Target, the molybdopterin synthase sulfur carrier subunit from Bacillales: MNKILFFAHLRDEVGEESVQLEVAGKTVAEVKAIVAEQYKVAKLDTAMTAINEEFAPNEEVIQDGDVIALIPPVSGG

Starting antibody Fv: VH: EVQLVESGGGLVQPGGSLRLSCAASEISLSDATLRWVRQAPGKGLEWVSDIAGESFAIYADSVKGRFSISRDNSKNTMYLQMSDLRAEDTAVYYCARELRHGGELSSVWGQGTTVTVSS VL: DIQMTQSPASLSASVGDRVTISCQASQDIDKFVNWYQHKPGRAPKLLIFDASKLQTGVPSRFSGSGSGTHFTLTISSLQPEDIATYYCLQYLSVFQTFGGGTKVEIK

The two are predicted to dock like this:
Amino acid sequence: MNKILFFAHLRDEVGEESVQLEVAGKTVAEVKAIVAEQYKVAKLDTAMTAINEEFAPNEEVIQDGDVIALIPPVSGG
Amino acid sequence: EVQLVESGGGLVQPGGSLRLSCAASEISLSDATLRWVRQAPGKGLEWVSDIAGESFAIYADSVKGRFSISRDNSKNTMYLQMSDLRAEDTAVYYCARELRHGGELSSVWGQGTTVTVSS
Amino acid sequence: DIQMTQSPASLSASVGDRVTISCQASQDIDKFVNWYQHKPGRAPKLLIFDASKLQTGVPSRFSGSGSGTHFTLTISSLQPEDIATYYCLQYLSVFQTFGGGTKVEIK
């Protein structure tokens, strides 16, 4: 079981601060795809991801108990 | 009653430190985004910092490296540790709890605590 | 940072008047705007989220609209208890910014 935190406008699009999903063994890219499909969020492939507060690439594999943060890419300002 | 109460404000010299507390009653801080917002005299509201999850913190550029937000869910309390304080940090500081759930947003704020940075 | 420019800075109106407050973003922020009411000596209060969604417990005379770069808060019939300063907040970015505020007074 993994907790997924959403930041900024992603909270609005998901409708939750966080969700819990069974995604151990999946890559970051796969988690983004699952979240996008399940919560009807526009593609998340450009979102930055942190695992346990350290930024992680799309290829990183999720482990049980990891906390995953999805963060909109910084733009303008 | 549901309430957030800030404390720890006061008068401090430039370069000094203060720790602000935000204690919640009859509402849990767990799983919510917690926020500090400030208002300098004669100015509007300015976002200072958010904390999500246990410790994932984001800061405004004006305070990054000097302020540290934290939470202690067992005490139902959030903190703002301020160091290297400057005159422009003089403000009323508000804490807030925001929770997005089921497409709704719960937003609860305190009444503020005053920080004055003056020589 | 994304700049939010509010107008007017202040206004004075009579009880019962329709009041409109504008907020302009420096870039397209879709609908990711909240509106807050702040009375001196009181806690700020959320009125509108997601540009147009009325918060539970907020009187229906308040409404929000807009998308992209231009947003409005409307009070359909101003009441004495609506004396306050009103702020928009963008949350497209994790680096959130408020508008400068609009002070509303009764004539």

The site spans a helical stretch of the target (H9, R11, D12, E13), an acidic loop (G15, E16, E17), a hydrophobic patch on the strands (F7, A50, A69, I71) bordered by E53, and the C-terminal tail around V74. Antibody residues are marked HC or LC and numbered sequentially along each chain; unmarked residues belong to the target. All structures and binding changes here are computed predictions, not measurements. Each design is built on and compared with the best so far, called the reference.

The first design is HC T33V/L99M. HC T33, in CDR-H1, hydrogen bonds to R11 and E17, while HC L99, in CDR-H3, rests against E17. Predicted binding is reduced. Valine still touches R11 but has no hydroxyl to offer, and methionine only grazes E17. The lost hydrogen bonds are a plausible cause, though either replacement could contribute.

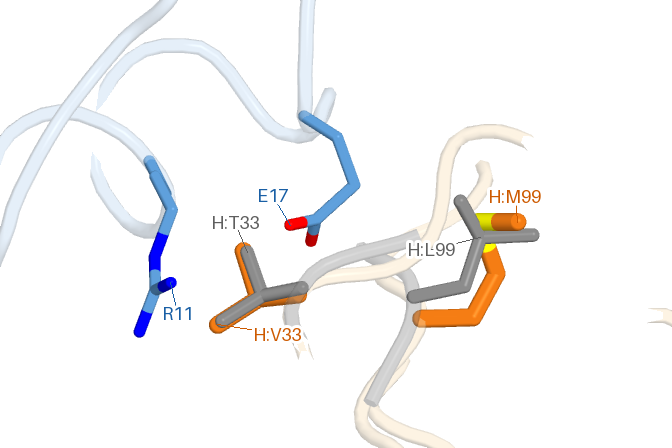
HC T33V/L99M beside R11 and E17, with old side chains gray, new ones orange and target residues blue. Throughout, dashed lines are the polar contacts of just the one model drawn; the text follows the consensus of the predictions, so the two can differ.

HC S55D replaces a CDR-H2 serine that hydrogen bonds to E53. This ranks worse. The bond disappears and aspartate sits near the target's carboxylate, so charge repulsion is the likely problem.

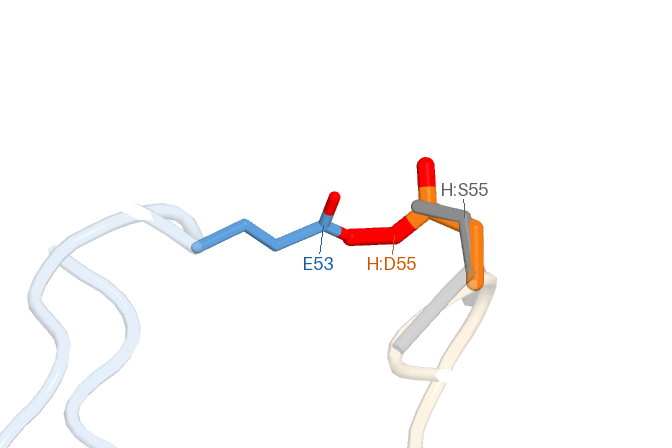
HC S55D next to E53.

In CDR-L3, LC Y91N replaces a ring that lies against H9 and D12, on a residue sharing a backbone hydrogen bond with H9. Predicted affinity is higher, making this the reference. Asparagine preserves the backbone bond, touches A8 and hydrogen bonds to D12. A compact polar group seems to fit here more comfortably than the ring.

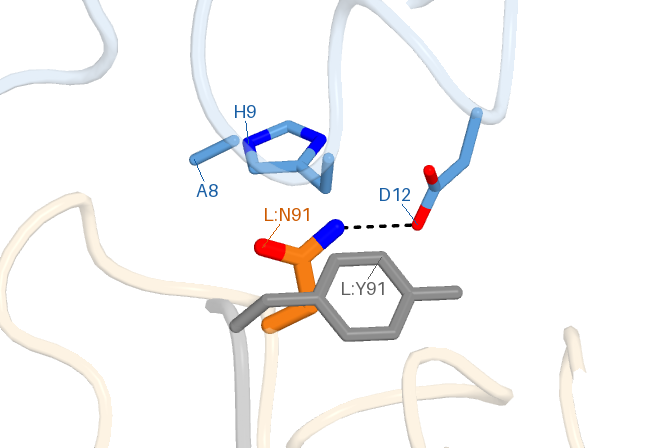
LC Y91N with A8, H9 and D12.

Next is HC R100S/LC F95S. The arginine lies across R11, D12, G15 and E16 and forms a salt bridge with D12; the phenylalanine covers V74. Predicted binding is reduced. HC S100 keeps the backbone bonds to E17 but loses the salt bridge, and LC S95 hardly reaches V74. Either loss could account for the result.

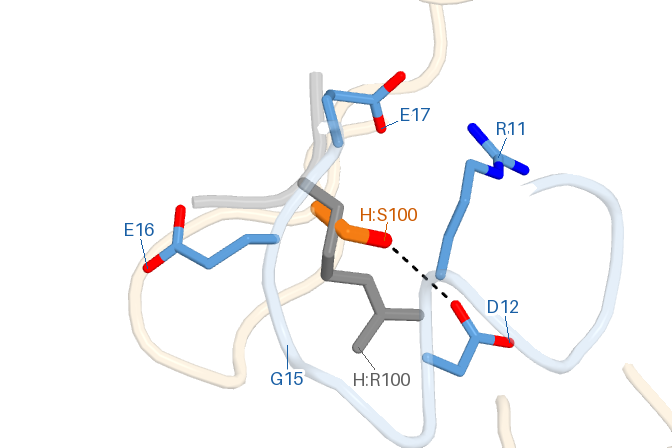
HC R100S amid R11, D12 and G15 through E17.

LC V94R replaces a CDR-L3 valine in contact with F7. The design ranks worse. Arginine lies against M48 and I71 instead, which probably leaves its charge in hydrophobic surroundings without a partner.

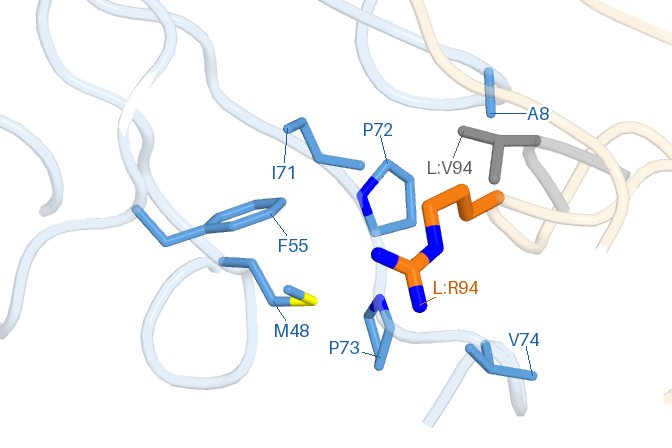
LC V94R near M48, I71 and P72 through V74.

HC E54Y changes a CDR-H2 residue that makes no consistent contact with the target. Predicted affinity is lower. Tyrosine finds no lasting contact either, so the interface offers no clear explanation.

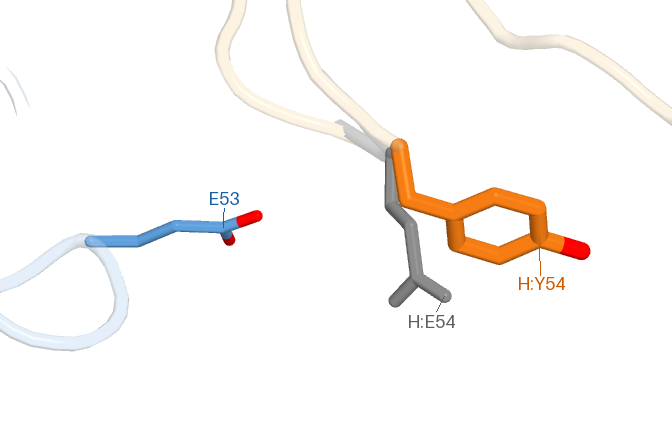
HC E54Y and nearby E53.

LC D50Q/L92W changes a CDR-L2 aspartate lying close to the like-charged D12, and a CDR-L3 leucine touching H9. Predicted binding is improved, and both replacements join LC N91 in the reference. Glutamine rests against D12, tryptophan keeps the H9 contact, and HC R100 gains a salt bridge to E17. Relief of repulsion and a broader surface against H9 may both help, but their shares cannot be separated.

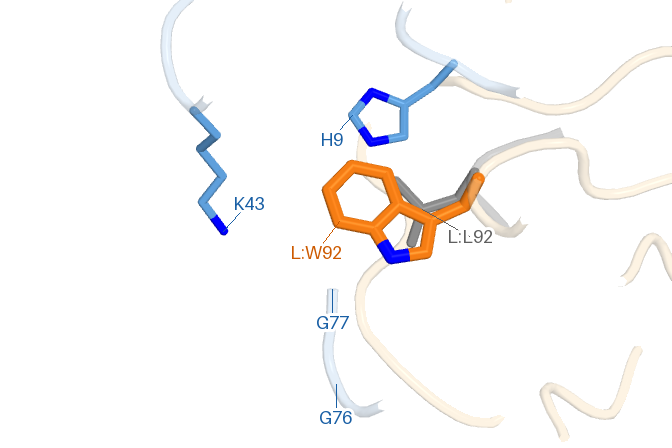
LC L92W with H9, K43, G76 and G77.

HC D31K/LC N91K replaces a CDR-H1 aspartate paired with K3 and the asparagine bonded to D12. It ranks far worse, and the complex can no longer be placed reliably. One lysine could repel K3 and the other could crowd the helix, but without a trustworthy structure these are guesses.

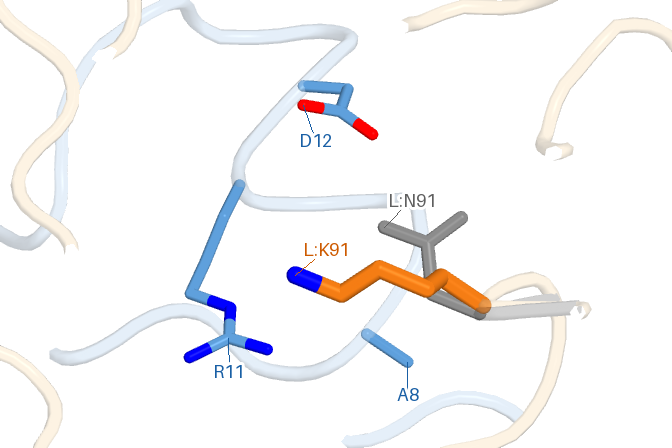
LC N91K overlaid on the earlier design's pose, beside A8, R11 and D12.

The next design is LC F32Y/S93F/Q96E. LC F32, in CDR-L1, lies against H9, D12 and E13. In CDR-L3, LC S93 just brushes A8 and LC Q96 has no regular partner. Predicted affinity is higher, and all three enter the reference. Tyrosine keeps the helix contacts, phenylalanine reaches V74 and S75, and glutamate forms a salt bridge with R11. HC E98 also pairs with R11, while HC D31 lets go of K3. Covering the tail and neutralizing R11 are plausible gains, though no replacement is isolated.

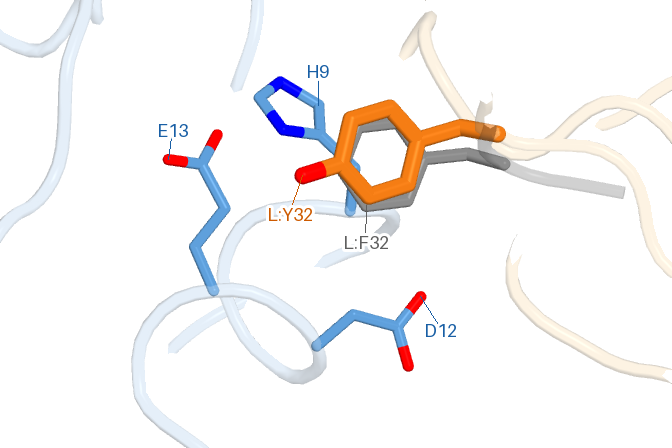
LC F32Y against H9, D12 and E13.

HC L99I/LC F93V alters a leucine that now only skims E17 and the ring covering V74 and S75. Predicted binding is reduced. Isoleucine makes fuller contact with E17, but valine merely grazes A8, P73 and V74, and the HC E98 bridge to R11 is lost. Valine may be too short to hold the tail.

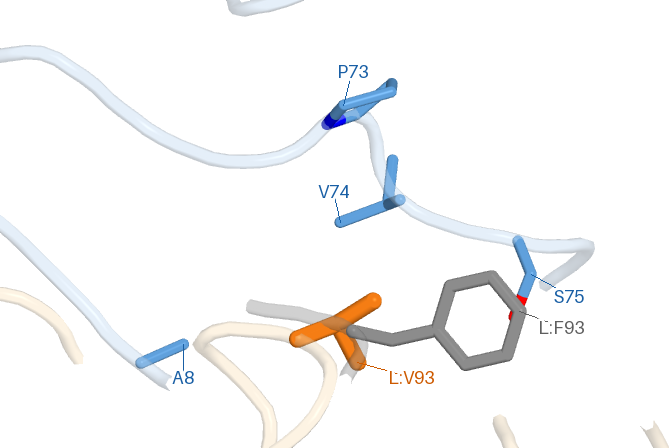
LC F93V near A8 and P73 through S75.

HC L99V/LC N91Y/F93I changes those same two residues along with the asparagine contacting A8, H9 and D12. This ranks worse. Valine touches E17, and tyrosine manages its own hydrogen bond to D12, so that bond alone would not explain asparagine's earlier advantage. Isoleucine makes only glancing contact with the tail, and HC T33 and HC E98 both lose R11. Any of these shifts might matter.

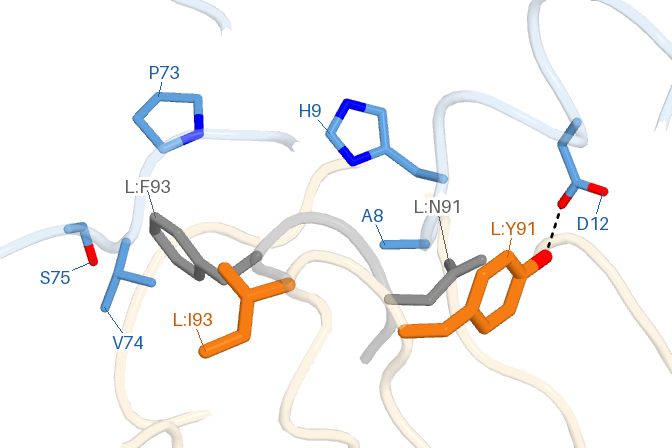
LC N91Y/F93I with A8, H9, D12 and P73 through S75.

LC Q50R/N91K replaces two neutral residues that contact D12. Predicted affinity is lower. Arginine touches D12 and hydrogen bonds to its backbone, while lysine retains only the backbone bond to H9. Neither forms a salt bridge, and R11 loses its bonds to HC T33 and HC E98. Extra positive charge apparently finds little use here, perhaps because HC R100 already pairs with D12.

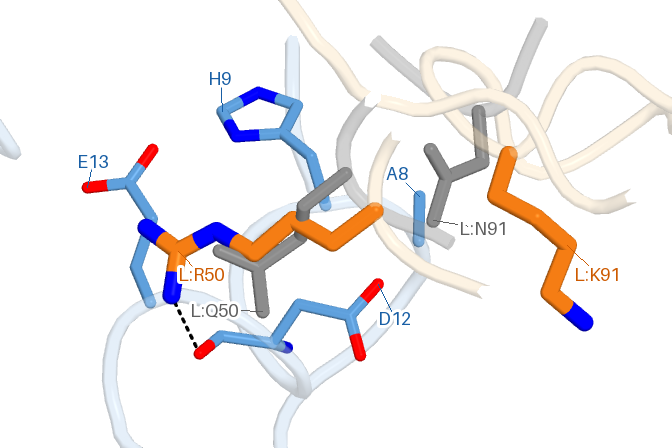
LC Q50R/N91K around A8, H9, D12 and E13.

HC R100Y/G102R/LC N91Y changes the arginine bridging D12 and E17, a CDR-H3 glycine whose backbone bonds to G15 and E16, and the asparagine at D12. The combination ranks worse. Both tyrosines hydrogen bond to D12, and HC R102 only repeats glycine's backbone contacts. The salt bridges of HC R100 vanish, as do those from HC E98 and LC E96 to R11, suggesting that the disrupted charge network is costly.

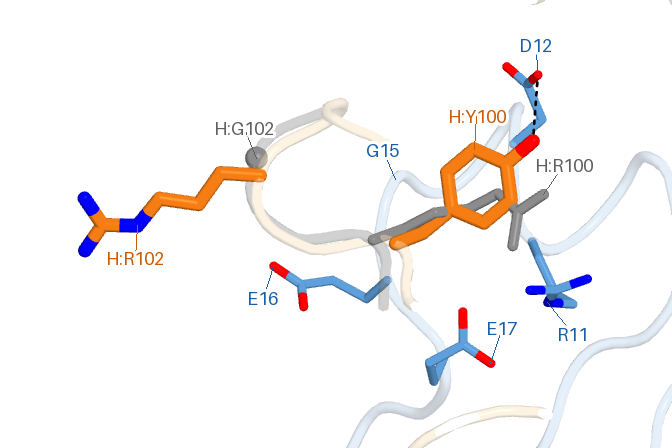
HC R100Y/G102R with R11, D12 and G15 through E17.

HC L99Y/LC Y32A replaces the leucine at the edge of E17 and the ring spanning H9, D12 and E13. Predicted binding is greatly reduced. The new tyrosine contacts E17, but alanine reaches only H9, and HC T33 and HC E98 again lose their bonds to R11. Uncovering the helix probably hurts, although the bulkier HC residue may share the blame.

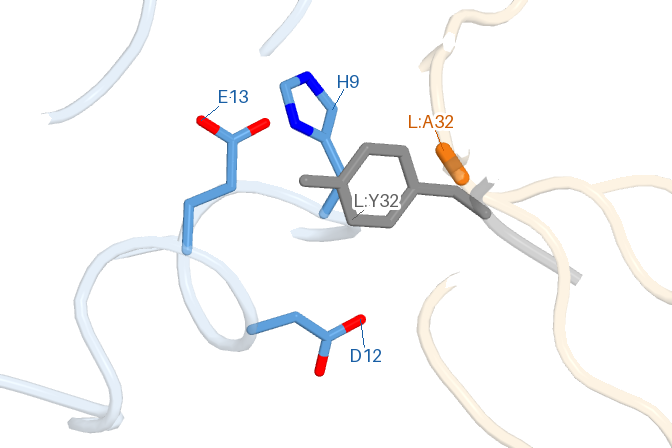
LC Y32A facing H9, D12 and E13.

HC F56H replaces the CDR-H2 ring nestled among L5, F7, A50, E53, A69 and I71. Predicted affinity is lower. Histidine adds contact with V67 and a hydrogen bond to the E53 backbone, but gives up A50 and I71. This patch appears to value hydrophobic coverage over an added polar bond.

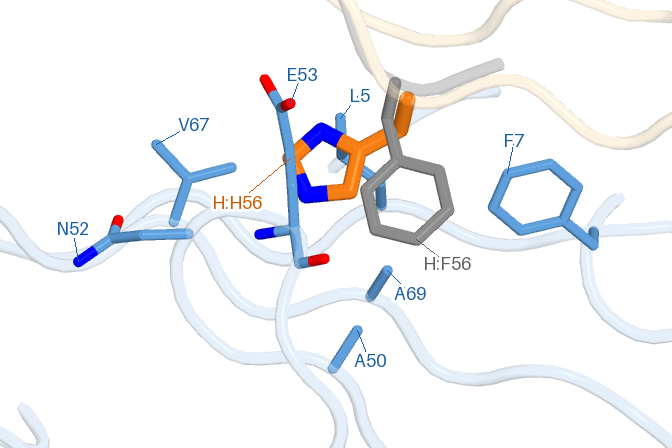
HC F56H among L5, F7, A50, E53 and A69.

HC S55R/LC Y32T changes the serine bonded to E53 and the tyrosine along the helix. It ranks worse. Arginine leans on E53 without a hydrogen bond or salt bridge, while threonine touches H9 but misses D12 and E13. Both replacements surrender contacts, so either may be responsible.

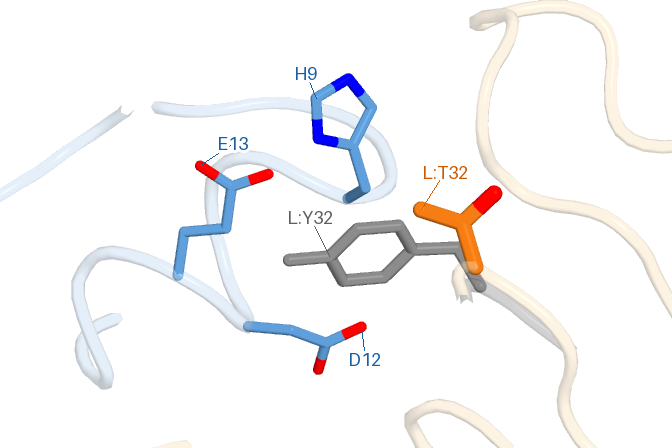
LC Y32T beside H9, D12 and E13.

LC N91L replaces the asparagine that touches A8 and bonds to H9 and D12. Predicted binding is reduced. Only the backbone bond to H9 survives. Leucine is fairly similar in shape, which suggests that polarity matters here as well as size.

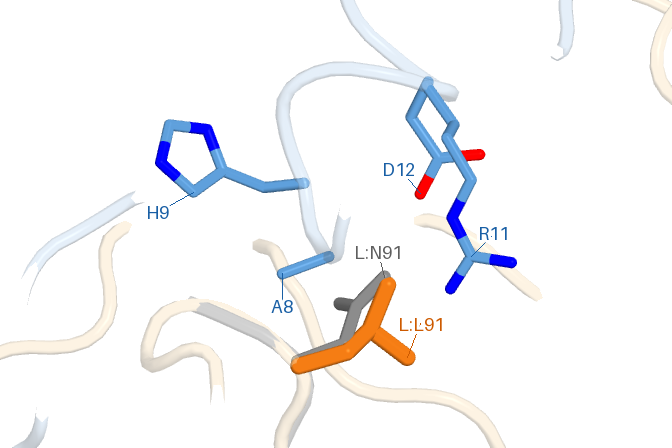
LC N91L with A8, H9, R11 and D12.

HC E98S/LC Y32F replaces the CDR-H3 glutamate paired with R11 and the tyrosine covering H9, D12 and E13. Predicted affinity is lower. Serine only brushes E17, phenylalanine keeps H9 and E13 but not D12, and HC T33 loses its bond to R11. Weaker pairing with R11 is a reasonable explanation, though the missing tyrosine hydroxyl could also count.

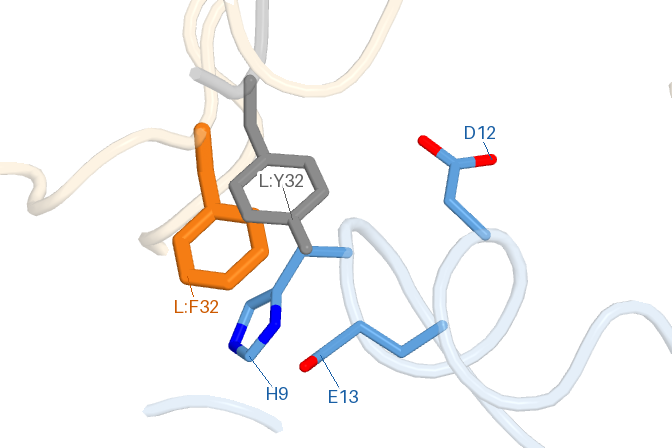
LC Y32F alongside H9, D12 and E13.

The best design overall carries LC F32Y/D50Q/Y91N/L92W/S93F/Q96E with the HC unchanged. It ranks far better than the start, and its interface is predicted with confidence.

Final sequences: VH: EVQLVESGGGLVQPGGSLRLSCAASEISLSDATLRWVRQAPGKGLEWVSDIAGESFAIYADSVKGRFSISRDNSKNTMYLQMSDLRAEDTAVYYCARELRHGGELSSVWGQGTTVTVSS VL: DIQMTQSPASLSASVGDRVTISCQASQDIDKYVNWYQHKPGRAPKLLIFQASKLQTGVPSRFSGSGSGTHFTLTISSLQPEDIATYYCLQNWFVFETFGGGTKVEIK

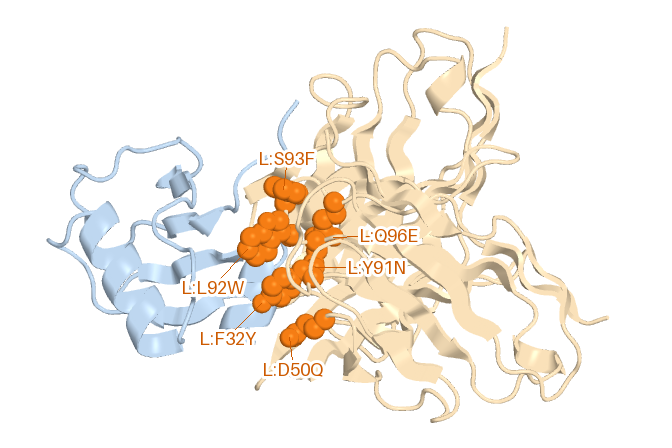
The whole final complex, with the target pale blue, the antibody pale orange and side chains that differ from the start as orange spheres.

For this target, the predictions favor matching charges residue by residue. R11 is met by the acidic HC E98 and LC E96 and the hydroxyl of HC T33, while HC R100 bridges D12 and E17. The other side chains facing D12 do best neutral and polar: glutamine at LC 50 and, with more direct evidence, asparagine at LC 91. The CDR-H3 backbone holds G15 and E16, and the small HC S55 bonds to E53.

Elsewhere the predictions favor aromatic rings: HC F56 in the strand patch, LC Y32 and LC W92 around H9, and LC F93 and LC F95 on the tail. Support is clearest for HC F56, since the others change only in combinations. They disfavor shrinking those rings where tested, placing an acid beside E53, adding positive charge at LC 50, 91 or 94, and replacements that disturb the network around R11.